The target is a VRR-NUC domain-containing protein, with this sequence: MTEEHRIQNEIRLNTPDCVLFRTNAGDFWQGKVIYSKIYKQNILINIRKIEGLPEGYSDLSGVRISDGKAVFIEVKTPTGRPTKQQRNFINKMREYGAVAGICRSVKDAVQLITKERN

Our starting binder is this nanobody: DVQLVESGGGLVQAGGSLRLSCAASGFTFSDYVMYWGRQAPGKGREWVSGINVNGTLVYYASSVKGRFTISRDNAKNTLYLQMNNLKPEDTALYYCATVLWSDSDSGGDYLYWGQGTQVTVSS

Predicted complex (target, then binder):
Amino acid sequence: MTEEHRIQNEIRLNTPDCVLFRTNAGDFWQGKVIYSKIYKQNILINIRKIEGLPEGYSDLSGVRISDGKAVFIEVKTPTGRPTKQQRNFINKMREYGAVAGICRSVKDAVQLITKERN
Amino acid sequence: DVQLVESGGGLVQAGGSLRLSCAASGFTFSDYVMYWGRQAPGKGREWVSGINVNGTLVYYASSVKGRFTISRDNAKNTLYLQMNNLKPEDTALYYCATVLWSDSDSGGDYLYWGQGTQVTVSS
């Protein structure tokens, strides 16, 4: 479990005013699983690409219970930097009226969720 | 086998009280945020309340705030909803819910809810 995933879990454990889901953004590969004796592990063959969520889509998304607004949280470690695509996604979601932000801790997430309530 | 089993519903007059219970099994109850939701006949589901893993943070929908109290007993794997000053508009099927995930980086999230317990408030 990465430090970023640990922070994601801590946020979800401490935001009961939202129902949040972790998302796996990006592209995926589908194929036939076989065991390779050469590599001594399972490998995929006959692969095809499955395009996933748009680049920059936030790590956590869901709904704020009080008003039904969409919630998007990009999670970073204390030293992690968001990509341009991640910042653009967050900014666009704010423009559309969603609760959206970059969070490095539970405190950041709680402040984001409650600050945007009136 | 994840199971959420609600109990404690019934028929009550307006102004009355009920206490709902949700018995949880098949997962580590103390590791997850728990929620109560409800669904009135012919209407969509609405979220009623949420509680964090140790009960220090709670949330209520504005329609029930001040009348309902969520709590949990992690030793008994049980979630509660104390409902006071009940109104006819509180009539609904009440269900508990949670979002579960694995510690695996490749694991998915799953929303679970129970079958619910009926609360009927007569005028």
């Amino acid at each position: 479990m990465t430090e970023e995933h640990r922070i994601q879990n801590e946020i979800r454990l401490n935001t009961p005013d939202c129902v949040l889901f972790r998302t796996n953004a990006g592209d995926f590969w589908q194929g036939k699983v076989i065991y390779s004796k050469i590599y001594k592990q399972n490998i995929l063959i006959n692969i095809r690409k499955i395009e996933g969520l748009p680049e920059g889509y936030s790590d956590l998304s869901g709904v704020r219970i009080s008003d039904g607004k969409a919630v998007f949280i990009e999670v970073k470690t204390p030293t992690g930097r968001p990509t341009k695509q991640q910042r653009n996604f967050i900014n666009k979601m704010r423009e559309y009226g969603a609760v959206a932000g970059i969070c490095r801790s539970v405190k950041d997430a709680v402040q984001l969720i409650t600050k945007e309530r009136n | 086998d994840v199971q959420l089993v609600e109990s404690g519903g019934g028929l009550v007059q307006a102004g009355g009280s009920l206490r709902l219970s949700c018995a949880a099994s098949g997962f580590t109850f103390s590791d997850y945020v728990m929620y109560w939701g409800r669904q009135a006949p012919g209407k969509g589901r609405e979220w009623v309340s949420g509680i964090n893993v140790n009960g220090t943070l709670v949330y209520y929908a504005s329609s029930v705030k001040g009348r309902f109290t969520i709590s949990r007993d992690n030793a008994k794997n049980t979630l509660y909803l104390q409902m006071n000053n009940l109104k006819p508009e509180d009539t609904a099927l009440y269900y508990c819910a949670t979002v579960l995930w694995s510690d695996s980086d490749s694991g998915g999230d799953y929303l679970y809810w129970g079958q619910g317990t009926q609360v009927t408030v007569s005028s």

Every structure and binding outcome here is a computational prediction, and none has been measured.

We begin with V99A/S104N/D105L, all in the binder's CDR3 loop. Carrying these substitutions, the binder is predicted to interact with the target more weakly than the starting design does. Originally, V99 rests against the target's F21, S104 grazes its R22, and D105 hydrogen-bonds to its H5. Alanine offers the aromatic ring less surface, and a leucine side chain cannot hydrogen-bond. Either could matter, but the variant has no reliable bound structure to inspect. The starting nanobody remains our working design.

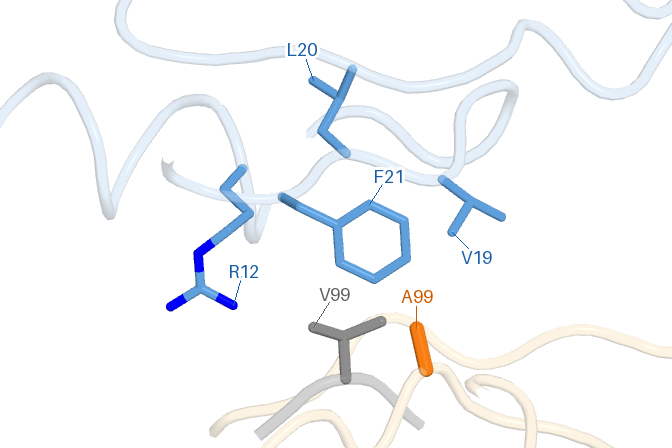
V99A beside target residues R12, V19, L20 and F21, with the old side chain gray, the new one orange and the target's residues blue. In every panel, a dashed line is a polar contact in that particular model; the text goes by what most predictions agree on, which may be fewer bonds.

The G50L/Y59L/D109Y variant is likely to bind far less avidly than the working design, and it cannot be placed with confidence. The binder's D109 makes a salt bridge with target R12 and a hydrogen bond to the backbone of target R22, and tyrosine removes that charge. In CDR2, leucines add bulk near target P16 and replace a ring lying against target D17, I65 and S66. We cannot separate these effects.

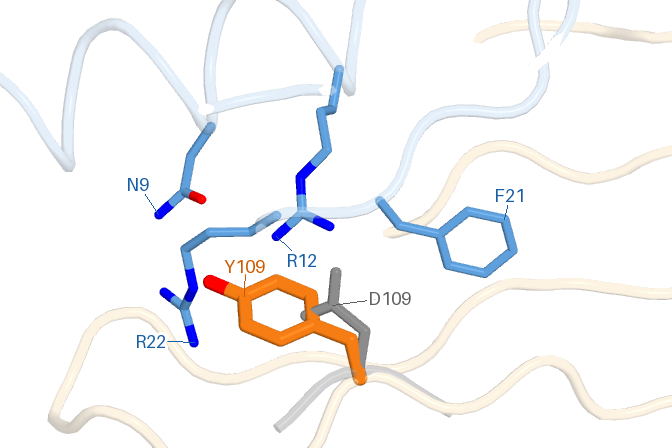
D109Y, laid onto the earlier design's pose, with target N9, R12, F21 and R22.

The L57T/W101M variant's predicted affinity sinks below that of the working design. In CDR2, threonine keeps contact with target P16 but loses N14. In CDR3, methionine still covers N9, R12 and L13 on the target's helix, without tryptophan's hydrogen bond to N9. Perhaps a flexible chain fits that surface less snugly than a flat ring.

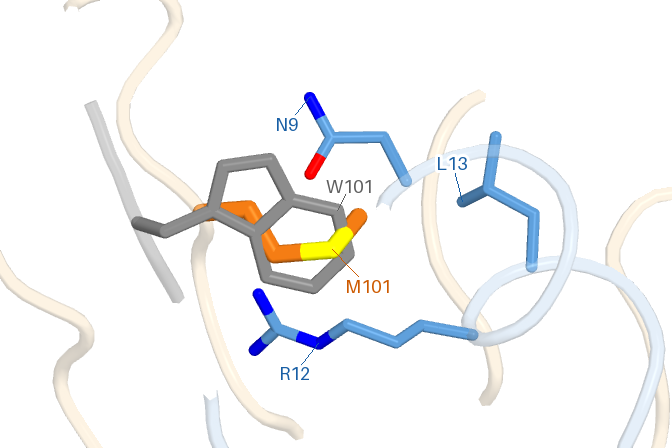
W101M with target N9, R12 and L13.

Now the binder is changed by W101F/G108P, and the prediction is enhanced binding. Phenylalanine covers the same three helix residues and also gives up the hydrogen bond to target N9, so that bond looks dispensable. P108 makes no lasting contact, but proline restricts the backbone and may help shape CDR3. Consistent with that, the backbones of binder D105 and S106 gain hydrogen bonds to target R22 and N24, respectively. Neither substitution can claim the gain alone, and both enter the working design.

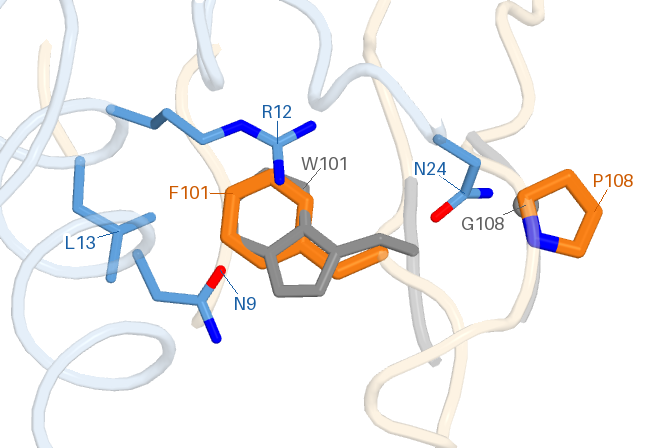
W101F/G108P with target N9, R12, L13 and N24.

Carrying V53I/Y59L/S106E, the binder forms a much weaker predicted interaction than the working design, with no dependable placement. Beforehand, V53 brushes target L13, Y59 lies against target P16 and D17, and the S106 backbone bonds to target N24. Y59L has now appeared in two large setbacks, which makes it a suspect, although it has company both times.

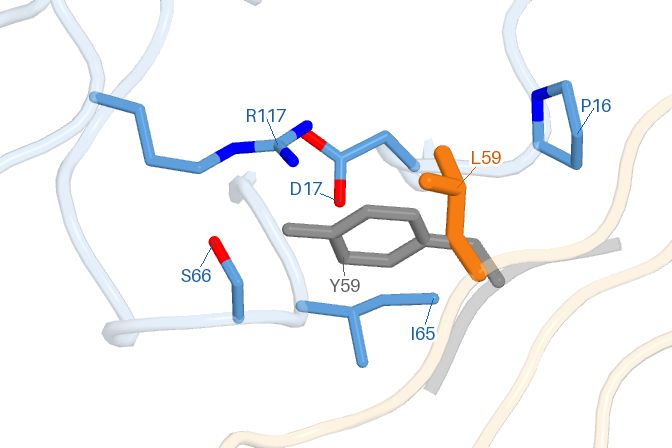
Y59L with target P16, D17, I65, S66 and R117.

We expect V33A/Y35F/V99S to bind far less avidly than the working design. Its bound arrangement is uncertain, so consider what is removed. In CDR1, V33 touches target L13 and P16, while Y35 hydrogen-bonds to the backbone of target C18. Alanine is smaller than valine, and phenylalanine lacks tyrosine's hydroxyl. Serine at binder position 99 also offers target F21 a small polar group in place of a hydrophobic one. Any of these could contribute.

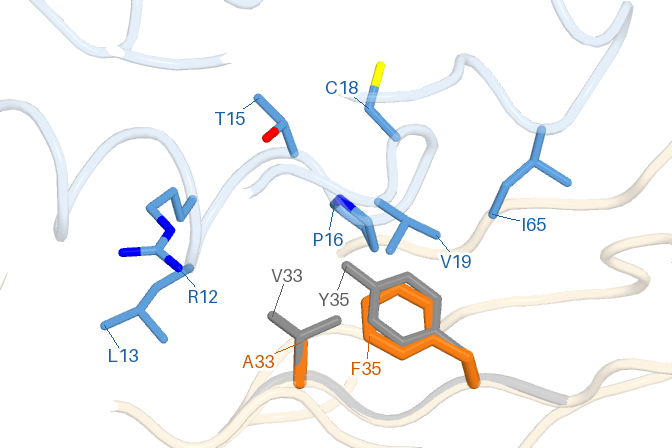
V33A/Y35F, laid onto the earlier design's pose, with target residues including L13, P16, C18, V19 and I65.

For V58A/F101L/P108R, computed affinity falls below the working design's. Binder position 58 has no steady contact before or after, and R108 only skims target R22. Leucine reaches the same helix residues as phenylalanine, but the binder loses the bond from S106 to target N24 and the contact between D109 and target F21. The missing ring or a looser loop might be responsible.

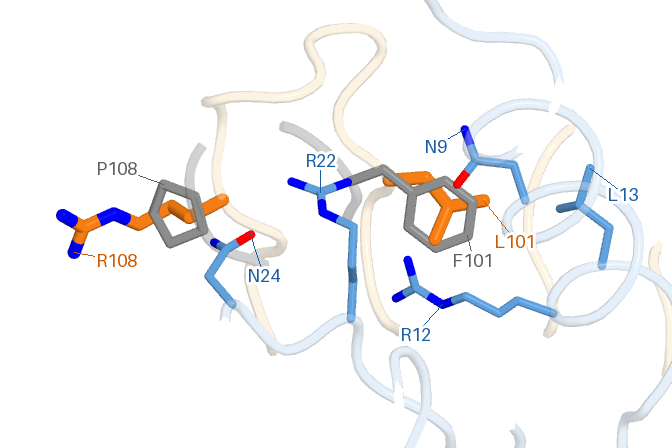
F101L/P108R with target N9, R12, L13, R22 and N24.

Change the binder by N52S/V99T/F101W, and what follows is a large predicted impairment. Tryptophan restores the hydrogen bond to target N9, yet the loop's backbone bonds from D105 and S106 to target R22 and N24 disappear. In CDR2, S52 only brushes target P16, where asparagine sat against it. T99 still meets target F21, but brings a hydroxyl to a hydrophobic contact. Regaining one hydrogen bond evidently does not offset the rest.

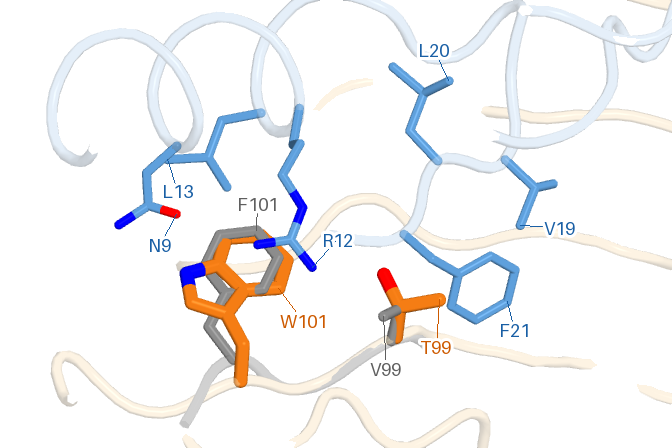
V99T/F101W with target N9, R12, L13, V19, L20 and F21.

With F101I/D103E, the modelled interaction is weaker than the working design's. Isoleucine retains target N9, R12 and L13 as neighbours, and E103 just reaches target M1, so the contacts do not explain the decline. One possibility is that a branched side chain matches the helix less well than a ring.

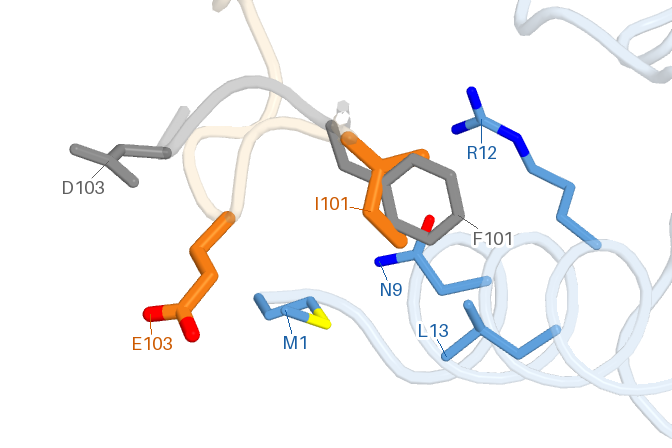
F101I/D103E with target M1, N9, R12 and L13.

The D105P/P108R variant is expected to bind about as well as the working design. P105 loses aspartate's hydrogen bonds to target T2 and H5 but keeps the backbone bond to target R22. Binder D103 picks up target M1 and H5, perhaps in compensation. So proline at 108 is replaceable, at least in this combination. We keep the working design as it is.

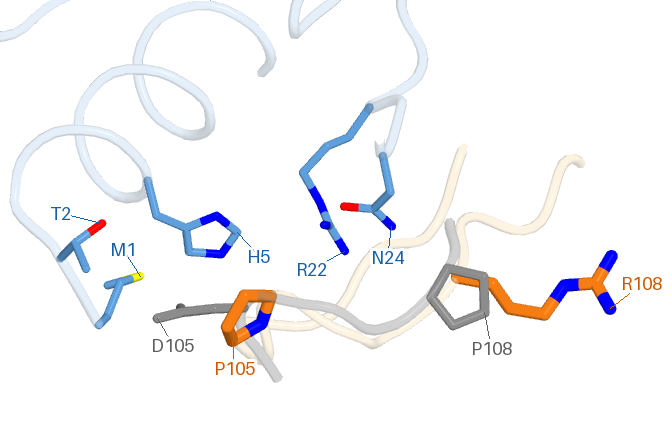
D105P/P108R with target M1, T2, H5, R22 and N24.

The predicted affinity of Y35L/S106R drops far below the working design's, and no convincing complex emerges. Leucine cannot reproduce Y35's hydrogen bond to the target's C18 backbone, and has no ring to lay against target V19 and I65. Arginine at 106 adds bulk and charge near target N24, so it may share the blame.

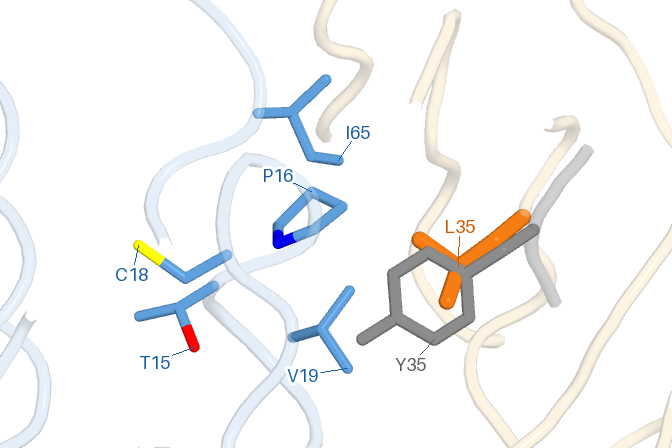
Y35L with target T15, P16, C18, V19 and I65.

Next the binder takes on V53R/Y59K/D105E, and predicted binding improves. K59 preserves the contacts with target P16 and D17 and adds a salt bridge to D17. Lysine can do both jobs because it has a hydrocarbon stem and a charged tip. R53 settles against target L13, which valine only brushed. E105, one carbon longer than aspartate, trades a hydrogen bond to target H5 for an additional one to target T2. Framework residue S62 also gains a bond to the target's S66 backbone. All three substitutions join the working design.

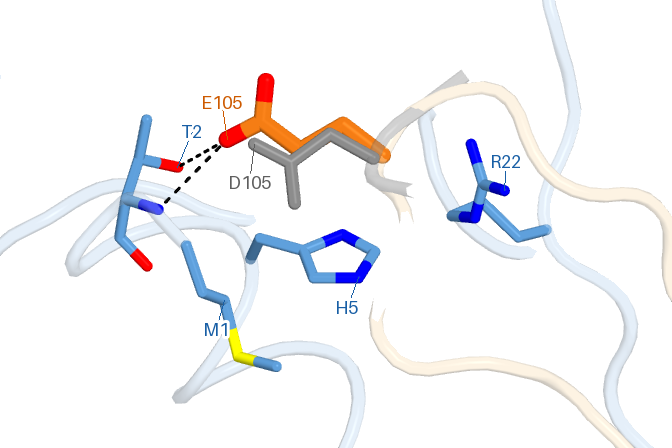
D105E with target M1, T2, H5 and R22.

Carrying L57V/F101D/L111W, the binder is predicted to hold the target much more weakly than this updated working design. There is no trustworthy structure, but aspartate would put a charge where the ring covered hydrophobic target L13. Tryptophan at 111 in CDR3 might crowd target F21, and valine at 57 has less reach toward target P16.

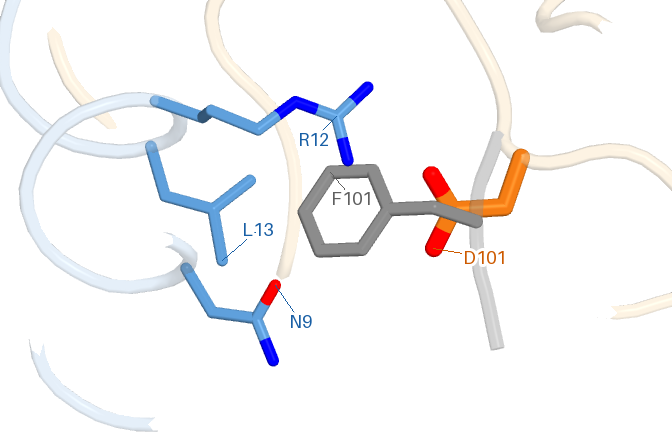
F101D with target N9, R12 and L13.

The Y32F/Y35W/D103L variant is expected to bind less avidly than the working design. Binder position 32 hardly meets target L13 either way. W35 hydrogen-bonds to the target backbone at P16 instead of C18, and L103 leaves target M1 and H5 for N9 and L13. Binder R53 gains a salt bridge with target E10, but S62 loses its bonds to target S66. This looks like a shifted interface whose new contacts do not repay the losses.

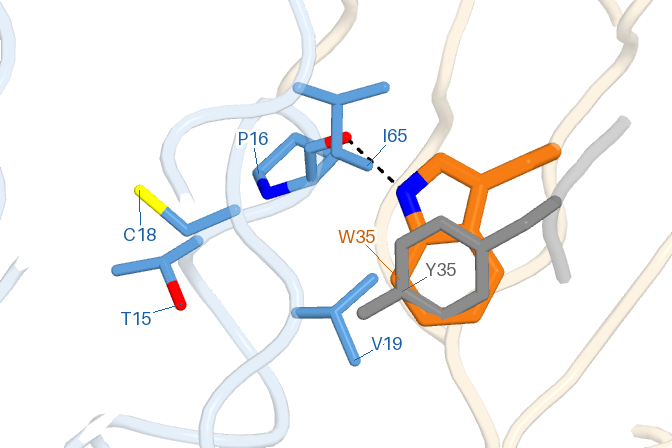
Y35W with target T15, P16, C18, V19 and I65.

With T56S/L57K/V58A, all in CDR2, predicted affinity rises above the working design's. K57 keeps leucine's contact with target P16 and adds a salt bridge to target D17, which now pairs with two lysines. That is the likeliest explanation, since binder positions 56 and 58 make no steady contact, though indirect effects remain possible. We carry all three forward. With V58A and P108R each tolerated in another combination, F101L becomes the main suspect in V58A/F101L/P108R.

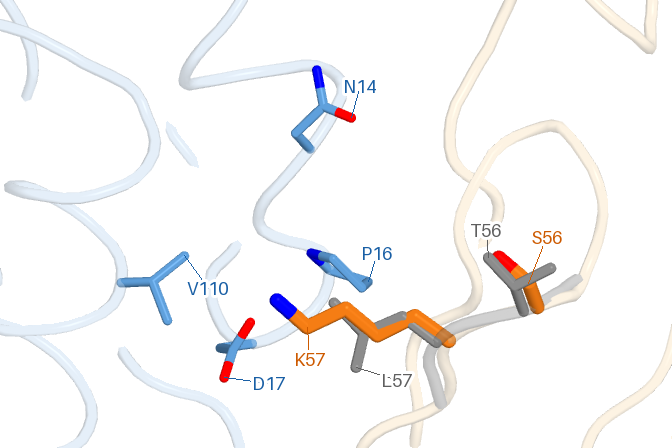
T56S/L57K with target N14, P16, D17 and V110.

The binder is then changed by R53V/K59Y, restoring two starting residues, and computed binding is greatly impaired. Valine again scarcely reaches target L13. Tyrosine touches target D17 and R117 but forms no salt bridge, and binder K57 loses its contact with target P16. Because E105 is still present, this supports the value of R53 and K59 as a pair, without telling us their shares.

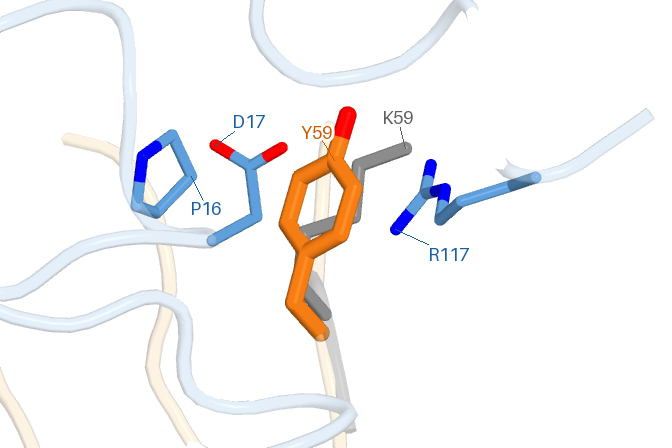
K59Y with target P16, D17 and R117.

Carrying R53V/K57L/F101L, the binder forms a far weaker predicted interaction than the working design and has no well-defined position on the target. It gives up the long side chain at target L13, one lysine partner for target D17 and the ring on the helix. These losses plausibly add up.

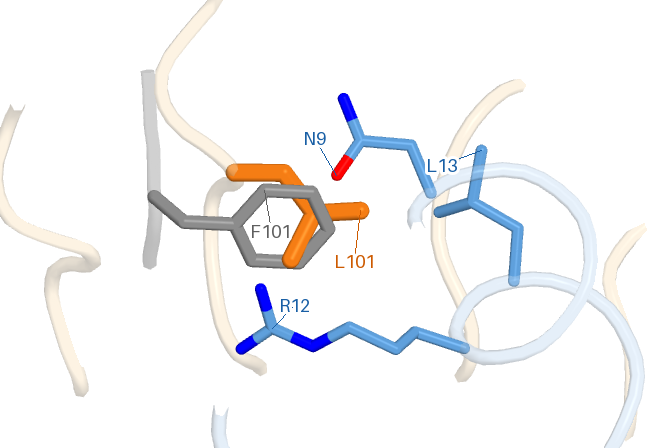
F101L with target N9, R12 and L13.

The best design overall therefore carries V53R/T56S/L57K/V58A/Y59K/W101F/D105E/G108P. It is predicted to bind far better than the starting nanobody, with moderate confidence in its modelled interface.

Here is its sequence: DVQLVESGGGLVQAGGSLRLSCAASGFTFSDYVMYWGRQAPGKGREWVSGINRNGSKAKYASSVKGRFTISRDNAKNTLYLQMNNLKPEDTALYYCATVLFSDSESGPDYLYWGQGTQVTVSS

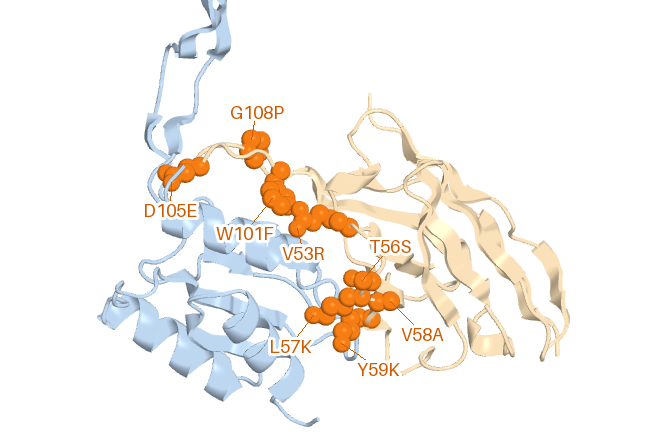
The whole final complex, with the target pale blue, the binder pale orange and the side chains that differ from the start as orange spheres.

So what does this target want from a binder? Our substitutions come in groups, so preferences at single positions are inferences. In CDR2, the predictions favor lysines at 57 and 59, lying against target P16 and pairing with D17, along with a long side chain such as arginine at 53 to reach target L13. In CDR1, they favor keeping V33 against target L13 and P16, and Y35 with its hydroxyl bonded to the target's C18 backbone. Framework W47 and S62 extend that surface to target V19, V63, I65 and S66.

In CDR3, the predictions favor phenylalanine at 101 on the target's helix, hydrophobic V99 and L111 against target F21, and acidic D109 opposite target R12, with the loop's backbone bonding to target R22. Binder positions 105 and 108 appear more forgiving. The predictions argue against replacing Y35, shrinking V99 or making it polar, putting a non-aromatic residue at 101, or removing the charged partners of the target's D17 and R12.